# Side-chain swaps in a minibinder for TATA-box-binding protein

The starting design is a 66-residue, three-helix minibinder that lies across the β-sheet and neighbouring loops of a TATA-box-binding protein from the TACK group of archaea.

Target: MMLGELAIKIENVVASGALKNKIDLNAVIKMFPEAEYRPKKFPGVILRVKQPTATFLIFCSGKIVCVGAGSEREAETALRKLIRRLEDGGVLIAGEPDIQIKNVVASANLGGSVDLLRLYESTREMRGRVMYEPDQFPGLIYRMERPRAVLLIYSNGRLVCVGARREKDVHDAILKIHHELETKKLIYRG

Starting binder: NIIEMAIEYYRRFVSSDSPSSSDSFDRLMEEILEEVDPDEDFDEALELISFLAAMLFHHRREVRQQ

Structure prediction before any mutation:
Amino acid sequence: MMLGELAIKIENVVASGALKNKIDLNAVIKMFPEAEYRPKKFPGVILRVKQPTATFLIFCSGKIVCVGAGSEREAETALRKLIRRLEDGGVLIAGEPDIQIKNVVASANLGGSVDLLRLYESTREMRGRVMYEPDQFPGLIYRMERPRAVLLIYSNGRLVCVGARREKDVHDAILKIHHELETKKLIYRG
Amino acid sequence: NIIEMAIEYYRRFVSSDSPSSSDSFDRLMEEILEEVDPDEDFDEALELISFLAAMLFHHRREVRQQ
Repeated sequence: MMLGELAIKIENVVASGALKNKIDLNAVIKMFPEAEYRPKKFPGVILRVKQPTATFLIFCSGKIVCVGAGSEREAETALRKLIRRLEDGGVLIAGEPDIQIKNVVASANLGGSVDLLRLYESTREMRGRVMYEPDQFPGLIYRMERPRAVLLIYSNGRLVCVGARREKDVHDAILKIHHELETKKLIYRG
Repeated sequence: NIIEMAIEYYRRFVSSDSPSSSDSFDRLMEEILEEVDPDEDFDEALELISFLAAMLFHHRREVRQQ
């Protein structure tokens, strides 16, 4: 098993920052005239940046979300940069912001098709954690405990890992499910 | 639960005839947040949106292959 053969790619990292104080959103839109604020449709300010590409959602409660980053480091750096810019522009920053990685989304390719019904049958003891209802959703949904992550497994061999909070956990989860599928001979390479 | 809610939103989005709009995370956030209070259920909203985005990522990739 090789990581390059699985084509694992980090697709999106979601991070949040929680300030100890509320944010005056009208002040934020004055700082960033390109920002979008339509409070009747959405309660936060939307600010898109390009280097690196990310989107910030800024709420009056002091919560800030960073989405669209390509790595944990990029997400954390982008969020700290925004918070400093807010402070430099006069937004009160009380204490240290609580910055956390909330979700890491990755894709992978198993290199062959997968018999999802046989996979579902082989996981009978996991009925609370494995779901396969193809009339509602085409993939098998596999909730992994260690590491904590959710795998969306499709019959064409593509998979998406979501719900992990660390890039390492994404890689570990994908390697673990790949090993299980190989051991059970559920990947067909034609 | 959150996975079942994500499937419900997924089914609504894929039944749409126009998947060509910029369907960035912030647009998904807007639509879902009209139904959920982000100040009270913030982490749950982020989790829901993350699952939905993951499901739609695969769907959009498969549509482009066809």

Helix 1 sits by the target's Phe137 loop, helix 2 reaches toward its Phe42 and Arg48, and helix 3 runs along the sheet from its Lys63 to its Arg158. All structures and binding changes here are computed, and none is measured. Each mutant is compared with the parent sequence, the best design up to that point.

## F25H

The binder's Phe25, in helix 2, packs against the target's Val14 and Val67. Once F25H is made, the predicted interaction is severely undermined. Histidine keeps Val67 and hydrogen-bonds to the target's Asn12, but loses Val14. A polar ring probably suits this hydrophobic patch poorly.

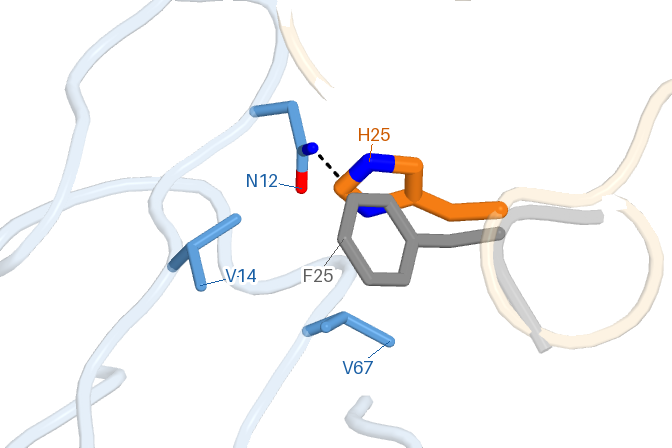
F25H near Asn12, Val14 and Val67, with the old side chain gray, the new one orange and target residues blue. Only one of the repeated predictions is pictured each time, with dashes for its possible hydrogen bonds; only those that persist from model to model count as bonds in the text.

## S50G

Ser50, in the binder's helix 3, hydrogen-bonds to the target's Asn103. Compared with the parent sequence, S50G shows a loss of predicted affinity. Glycine only grazes the sheet and lacks the hydroxyl for that bond; it may also loosen the helix.

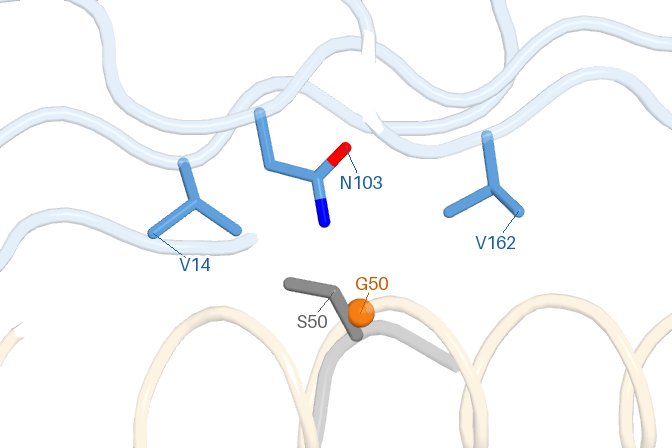
S50G with the target's Val14, Asn103 and Val162.

## E30Q

The binder's Glu30, in helix 2, forms a salt bridge with the target's Arg38, packs against its Ile46 and lies near its like-charged Glu36. In the E30Q mutant, the modelled interaction is about the same, and the swap is not kept. Glutamine retains Ile46 while shedding both attraction and repulsion, which may cancel.

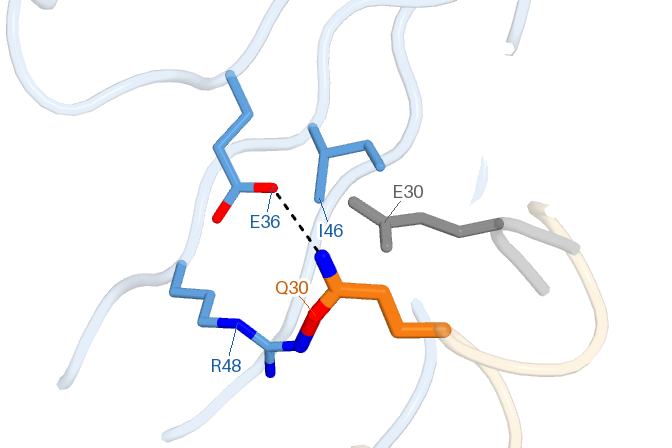
E30Q, with the old binder overlaid on the new pose, near the target's Glu36, Ile46 and Arg48.

## R11L and H58I

The binder's Arg11, in helix 1, hydrogen-bonds to the backbone of the target's Asp135 and touches its Gln136. His58, in helix 3, rests on the target's Tyr154 and Arg158. With R11L and H58I, predicted affinity falls sharply. No reliable pose emerges, so neither contacts nor blame can be assigned.

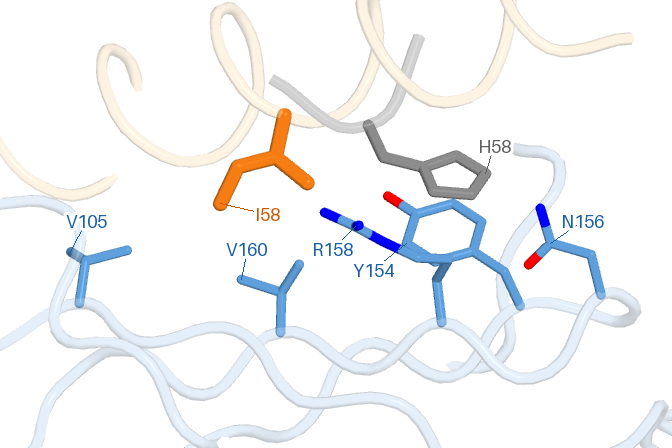
H58I with the target's Tyr154, Asn156 and Arg158.

## F57R

Phe57, in the binder's helix 3, lies against the target's Glu11 and Ser107. Placed in the parent sequence, F57R leaves predicted binding roughly where it was, and is not kept. Arginine forms a salt bridge with Glu11, perhaps offsetting packing lost at binder positions 50, 54 and 58.

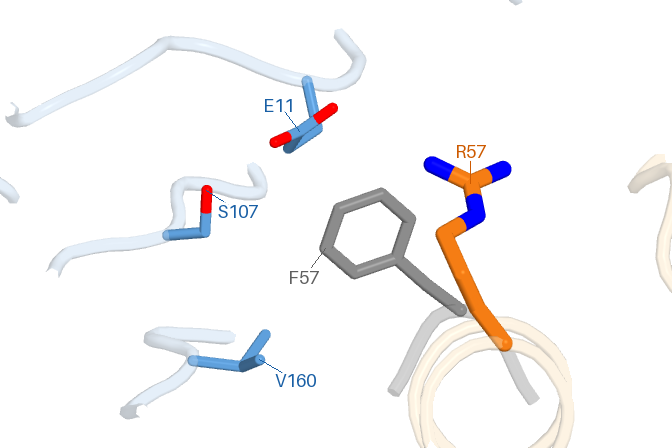
F57R with the target's Glu11, Ser107 and Val160.

## E30L

This swap puts leucine in place of the binder's Glu30, partner of the target's Arg38. If E30L is made, the binder is expected to bind far worse. Leucine packs against the target's Phe42 and Ile46, while the binder's Phe25 loses the target's Val67. Since glutamine is tolerated, polarity seems to matter more here than charge.

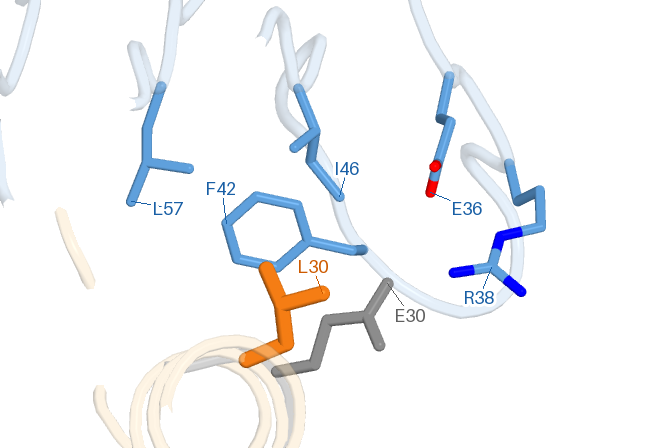
E30L with the target's Arg38, Phe42 and Ile46.

## R11E and D26E

The binder's Arg11 bonds to the target's Asp135 backbone, and Asp26, in helix 2, pairs with the target's Arg48 and touches its Thr55. Once R11E and D26E are made, the computed interaction is greatly weakened. The pose shifts; the Arg48 salt bridge survives, but the backbone bond goes. Glutamate cannot donate that hydrogen bond, a plausible cause, though neither swap is tested alone.

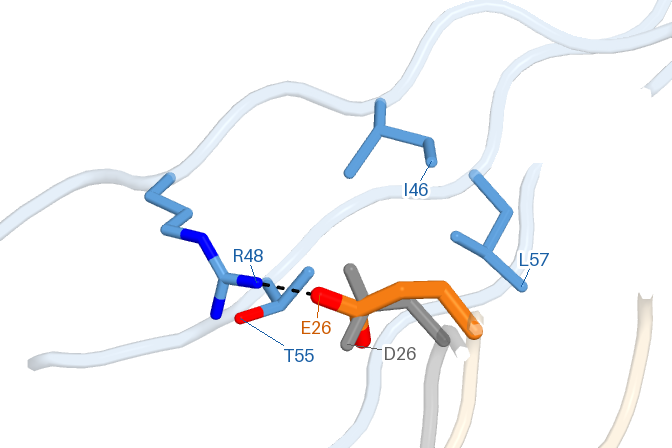
D26E with the target's Arg48, Thr55 and Leu57.

## L46A

Leu46, in the binder's helix 3, packs against the target's Val65. Relative to the parent sequence, L46A shows a large loss of predicted affinity. The mutant has no dependable pose. Alanine is probably too short to fill this central hydrophobic site, and may also weaken the binder's fold.

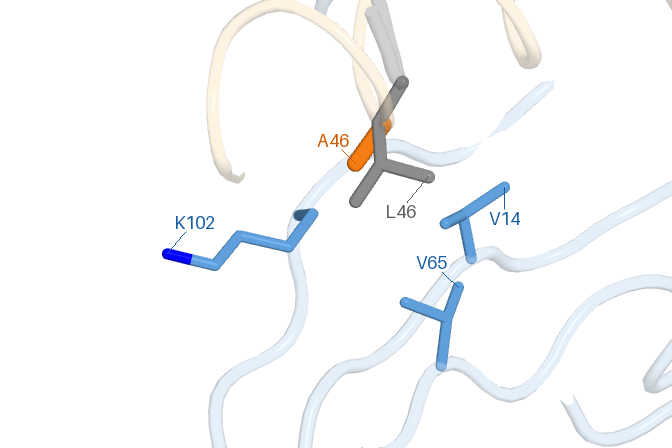
L46A with the target's Val14, Val65 and Lys102.

## R11F and E30M

The binder's Arg11 and Glu30 engage the target's Asp135 backbone and Arg38, respectively. In the mutant with R11F and E30M, the modelled interaction is much weaker. Phenylalanine finds no stable partner, and methionine packs against the target's Phe42 and Ile46, as leucine does. Either lost polar contact could contribute.

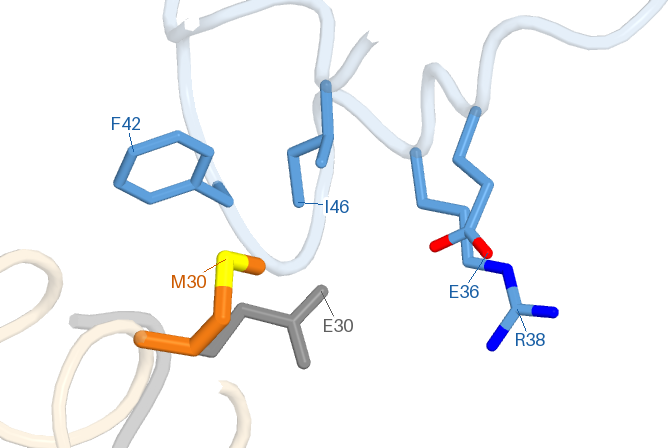
E30M with the target's Arg38, Phe42 and Ile46.

## M55I

Met55, in the binder's helix 3, touches the target's Phe137. With M55I, predicted affinity worsens. Isoleucine still reaches Phe137, but the binder's Ile7 loses the target's Met131 and Gln136, and its Arg11 loses the backbone bond. Despite new contacts elsewhere, the β-branched side chain may unseat helix 1.

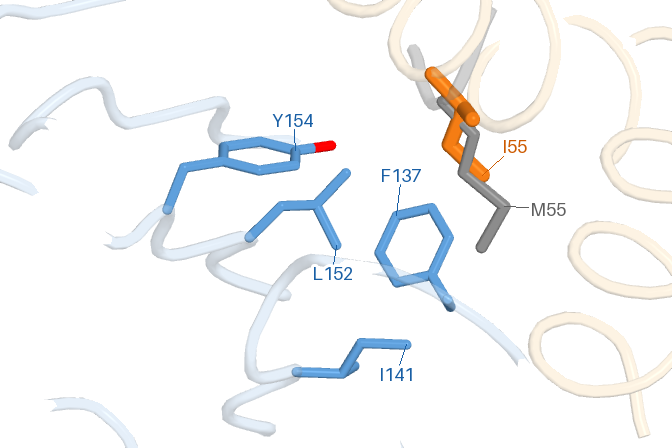
M55I with the target's Phe137, Ile141 and Leu152.

## D39E and Q65E

Asp39, in a binder loop, only brushes the target's Ser61, and Gln65, ending helix 3, has no lasting contact. Together, D39E and Q65E shift predicted binding favorably, and this mutant becomes the parent sequence. Glu39 packs against the target's Phe59, hydrogen-bonds to its Ser61 and makes a backbone hydrogen bond with its Lys63. Glu65 forms a salt bridge with the target's Arg158. Added reach and complementary charge may both help, but their shares are unknown.

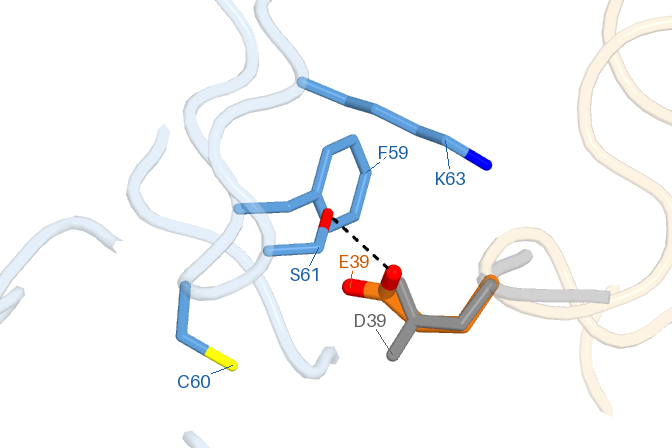
D39E with the target's Phe59, Ser61 and Lys63.

## E65D

The binder's Glu65 now pairs with the target's Arg158. If E65D is made, the binder is expected to bind about equally well. Aspartate keeps the salt bridge, suggesting that length matters little here. The parent sequence retains glutamate.

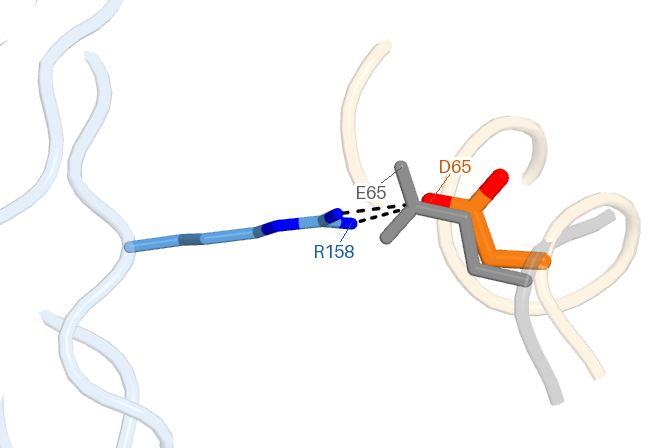
E65D with the target's Arg158.

## I7D and R11K

In helix 1, the binder's Ile7 packs against the target's Gln136, Phe137 and Ile141, while Arg11 bonds to the target's Asp135 backbone. Once I7D and R11K are made, the predicted interaction is badly undermined. No trustworthy pose remains. Placing a carboxylate on a hydrophobic patch is probably costly, though lysine may also substitute poorly for arginine.

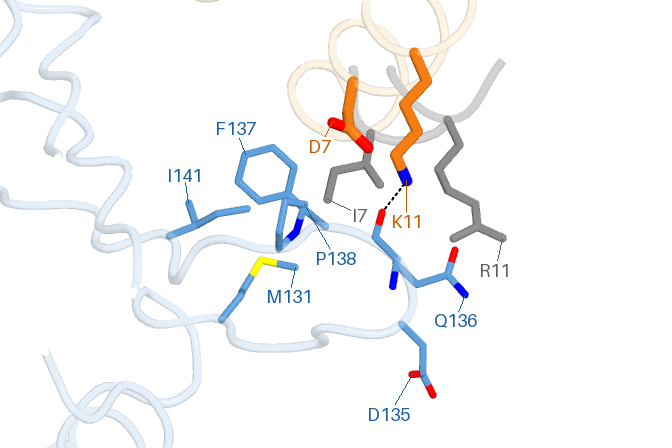
I7D and R11K with the target's Asp135, Gln136, Phe137 and Ile141.

## I7R and E30L

The binder's Ile7 covers the target's Phe137 and Ile141, and Glu30 pairs with the target's Arg38. Compared with the parent sequence, I7R with E30L shows a steep drop in computed affinity. Arg7 gains a salt bridge to the target's Glu133, Leu30 touches its Ile46, and helix 2 repacks. E30L alone is very unfavorable in the starting design, so arginine need not be responsible.

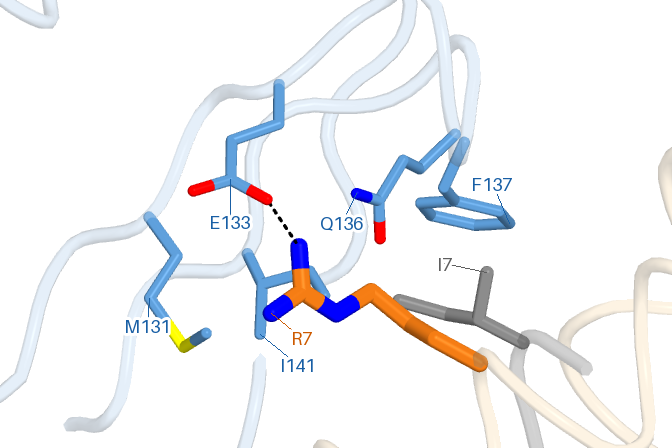
I7R with the target's Glu133, Phe137 and Ile141.

## F51L

Phe51, in the binder's helix 3, packs against the target's Val150 and Val162. In the F51L mutant, the modelled interaction is strengthened, and the swap joins the parent sequence. Leucine only skims these valines and the target's Leu152. Meanwhile the binder's Phe25 moves from the target's Val67 to its Glu11, Asn12 and Val105, and the binder's Asp26 loses its salt bridge. A smaller side chain may let the helices settle differently, but the contacts do not clearly explain the gain.

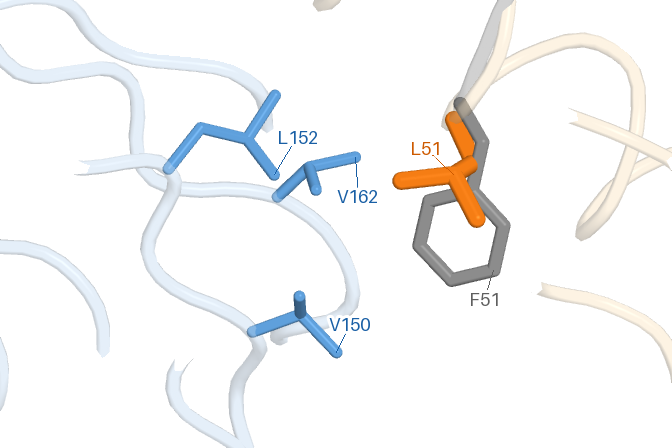
F51L with the target's Val150, Leu152 and Val162.

## D26E and E30V

The binder's Asp26 now barely reaches the target's Gly68, while Glu30 pairs with the target's Arg48 and hydrogen-bonds to its Thr55. With D26E and E30V, predicted affinity is far worse. Glu26 takes over the Arg48 salt bridge, and Val30 packs against the target's Phe42 and Ile46. This fits a preference for polarity at position 30, although D26E may contribute.

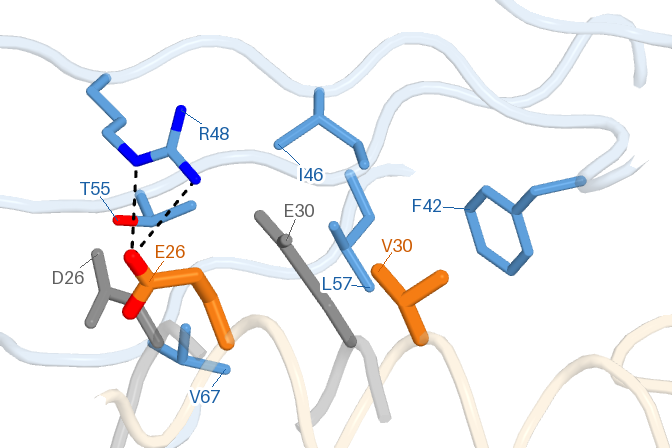
E30V and D26E, with the old binder overlaid on the new pose, near the target's Phe42, Ile46, Arg48 and Thr55.

## What this target wants

The best design carries D39E, F51L and Q65E, and is predicted to bind better than the start, with a confidently modelled interface.

Final binder: NIIEMAIEYYRRFVSSDSPSSSDSFDRLMEEILEEVDPEEDFDEALELISLLAAMLFHHRREVREQ

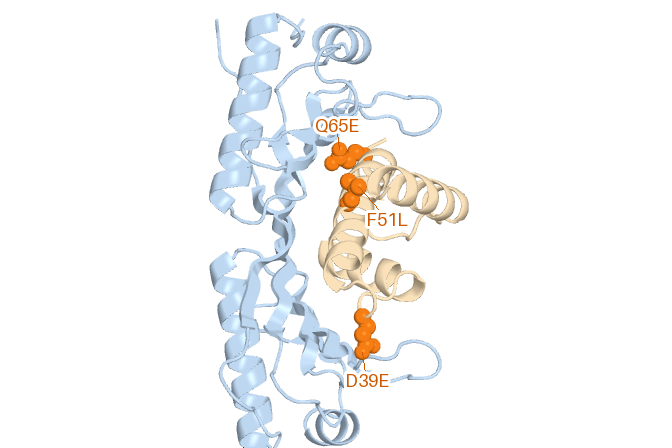
The final complex, with the target pale blue, the binder pale orange and the changed side chains as orange spheres.

The predictions favor hydrophobic binder residues along the target's sheet: phenylalanine at 25, leucine at 46 over the target's Val65, and leucine rather than phenylalanine at 51. Beside the target's Phe137 they favor methionine at 55 and, on evidence from paired swaps only, isoleucine at 7 and arginine at 11.

The favored polar residues are serine at 50 for the target's Asn103, and glutamate or glutamine at 30. Glutamate at 39 and an acid at 65, facing the target's Arg158, are favored as a pair. Position 57 accepts phenylalanine or arginine.

The predictions argue against hydrophobic residues at 30, histidine at 25, isoleucine at 55, and trimming 46 to alanine or 50 to glycine.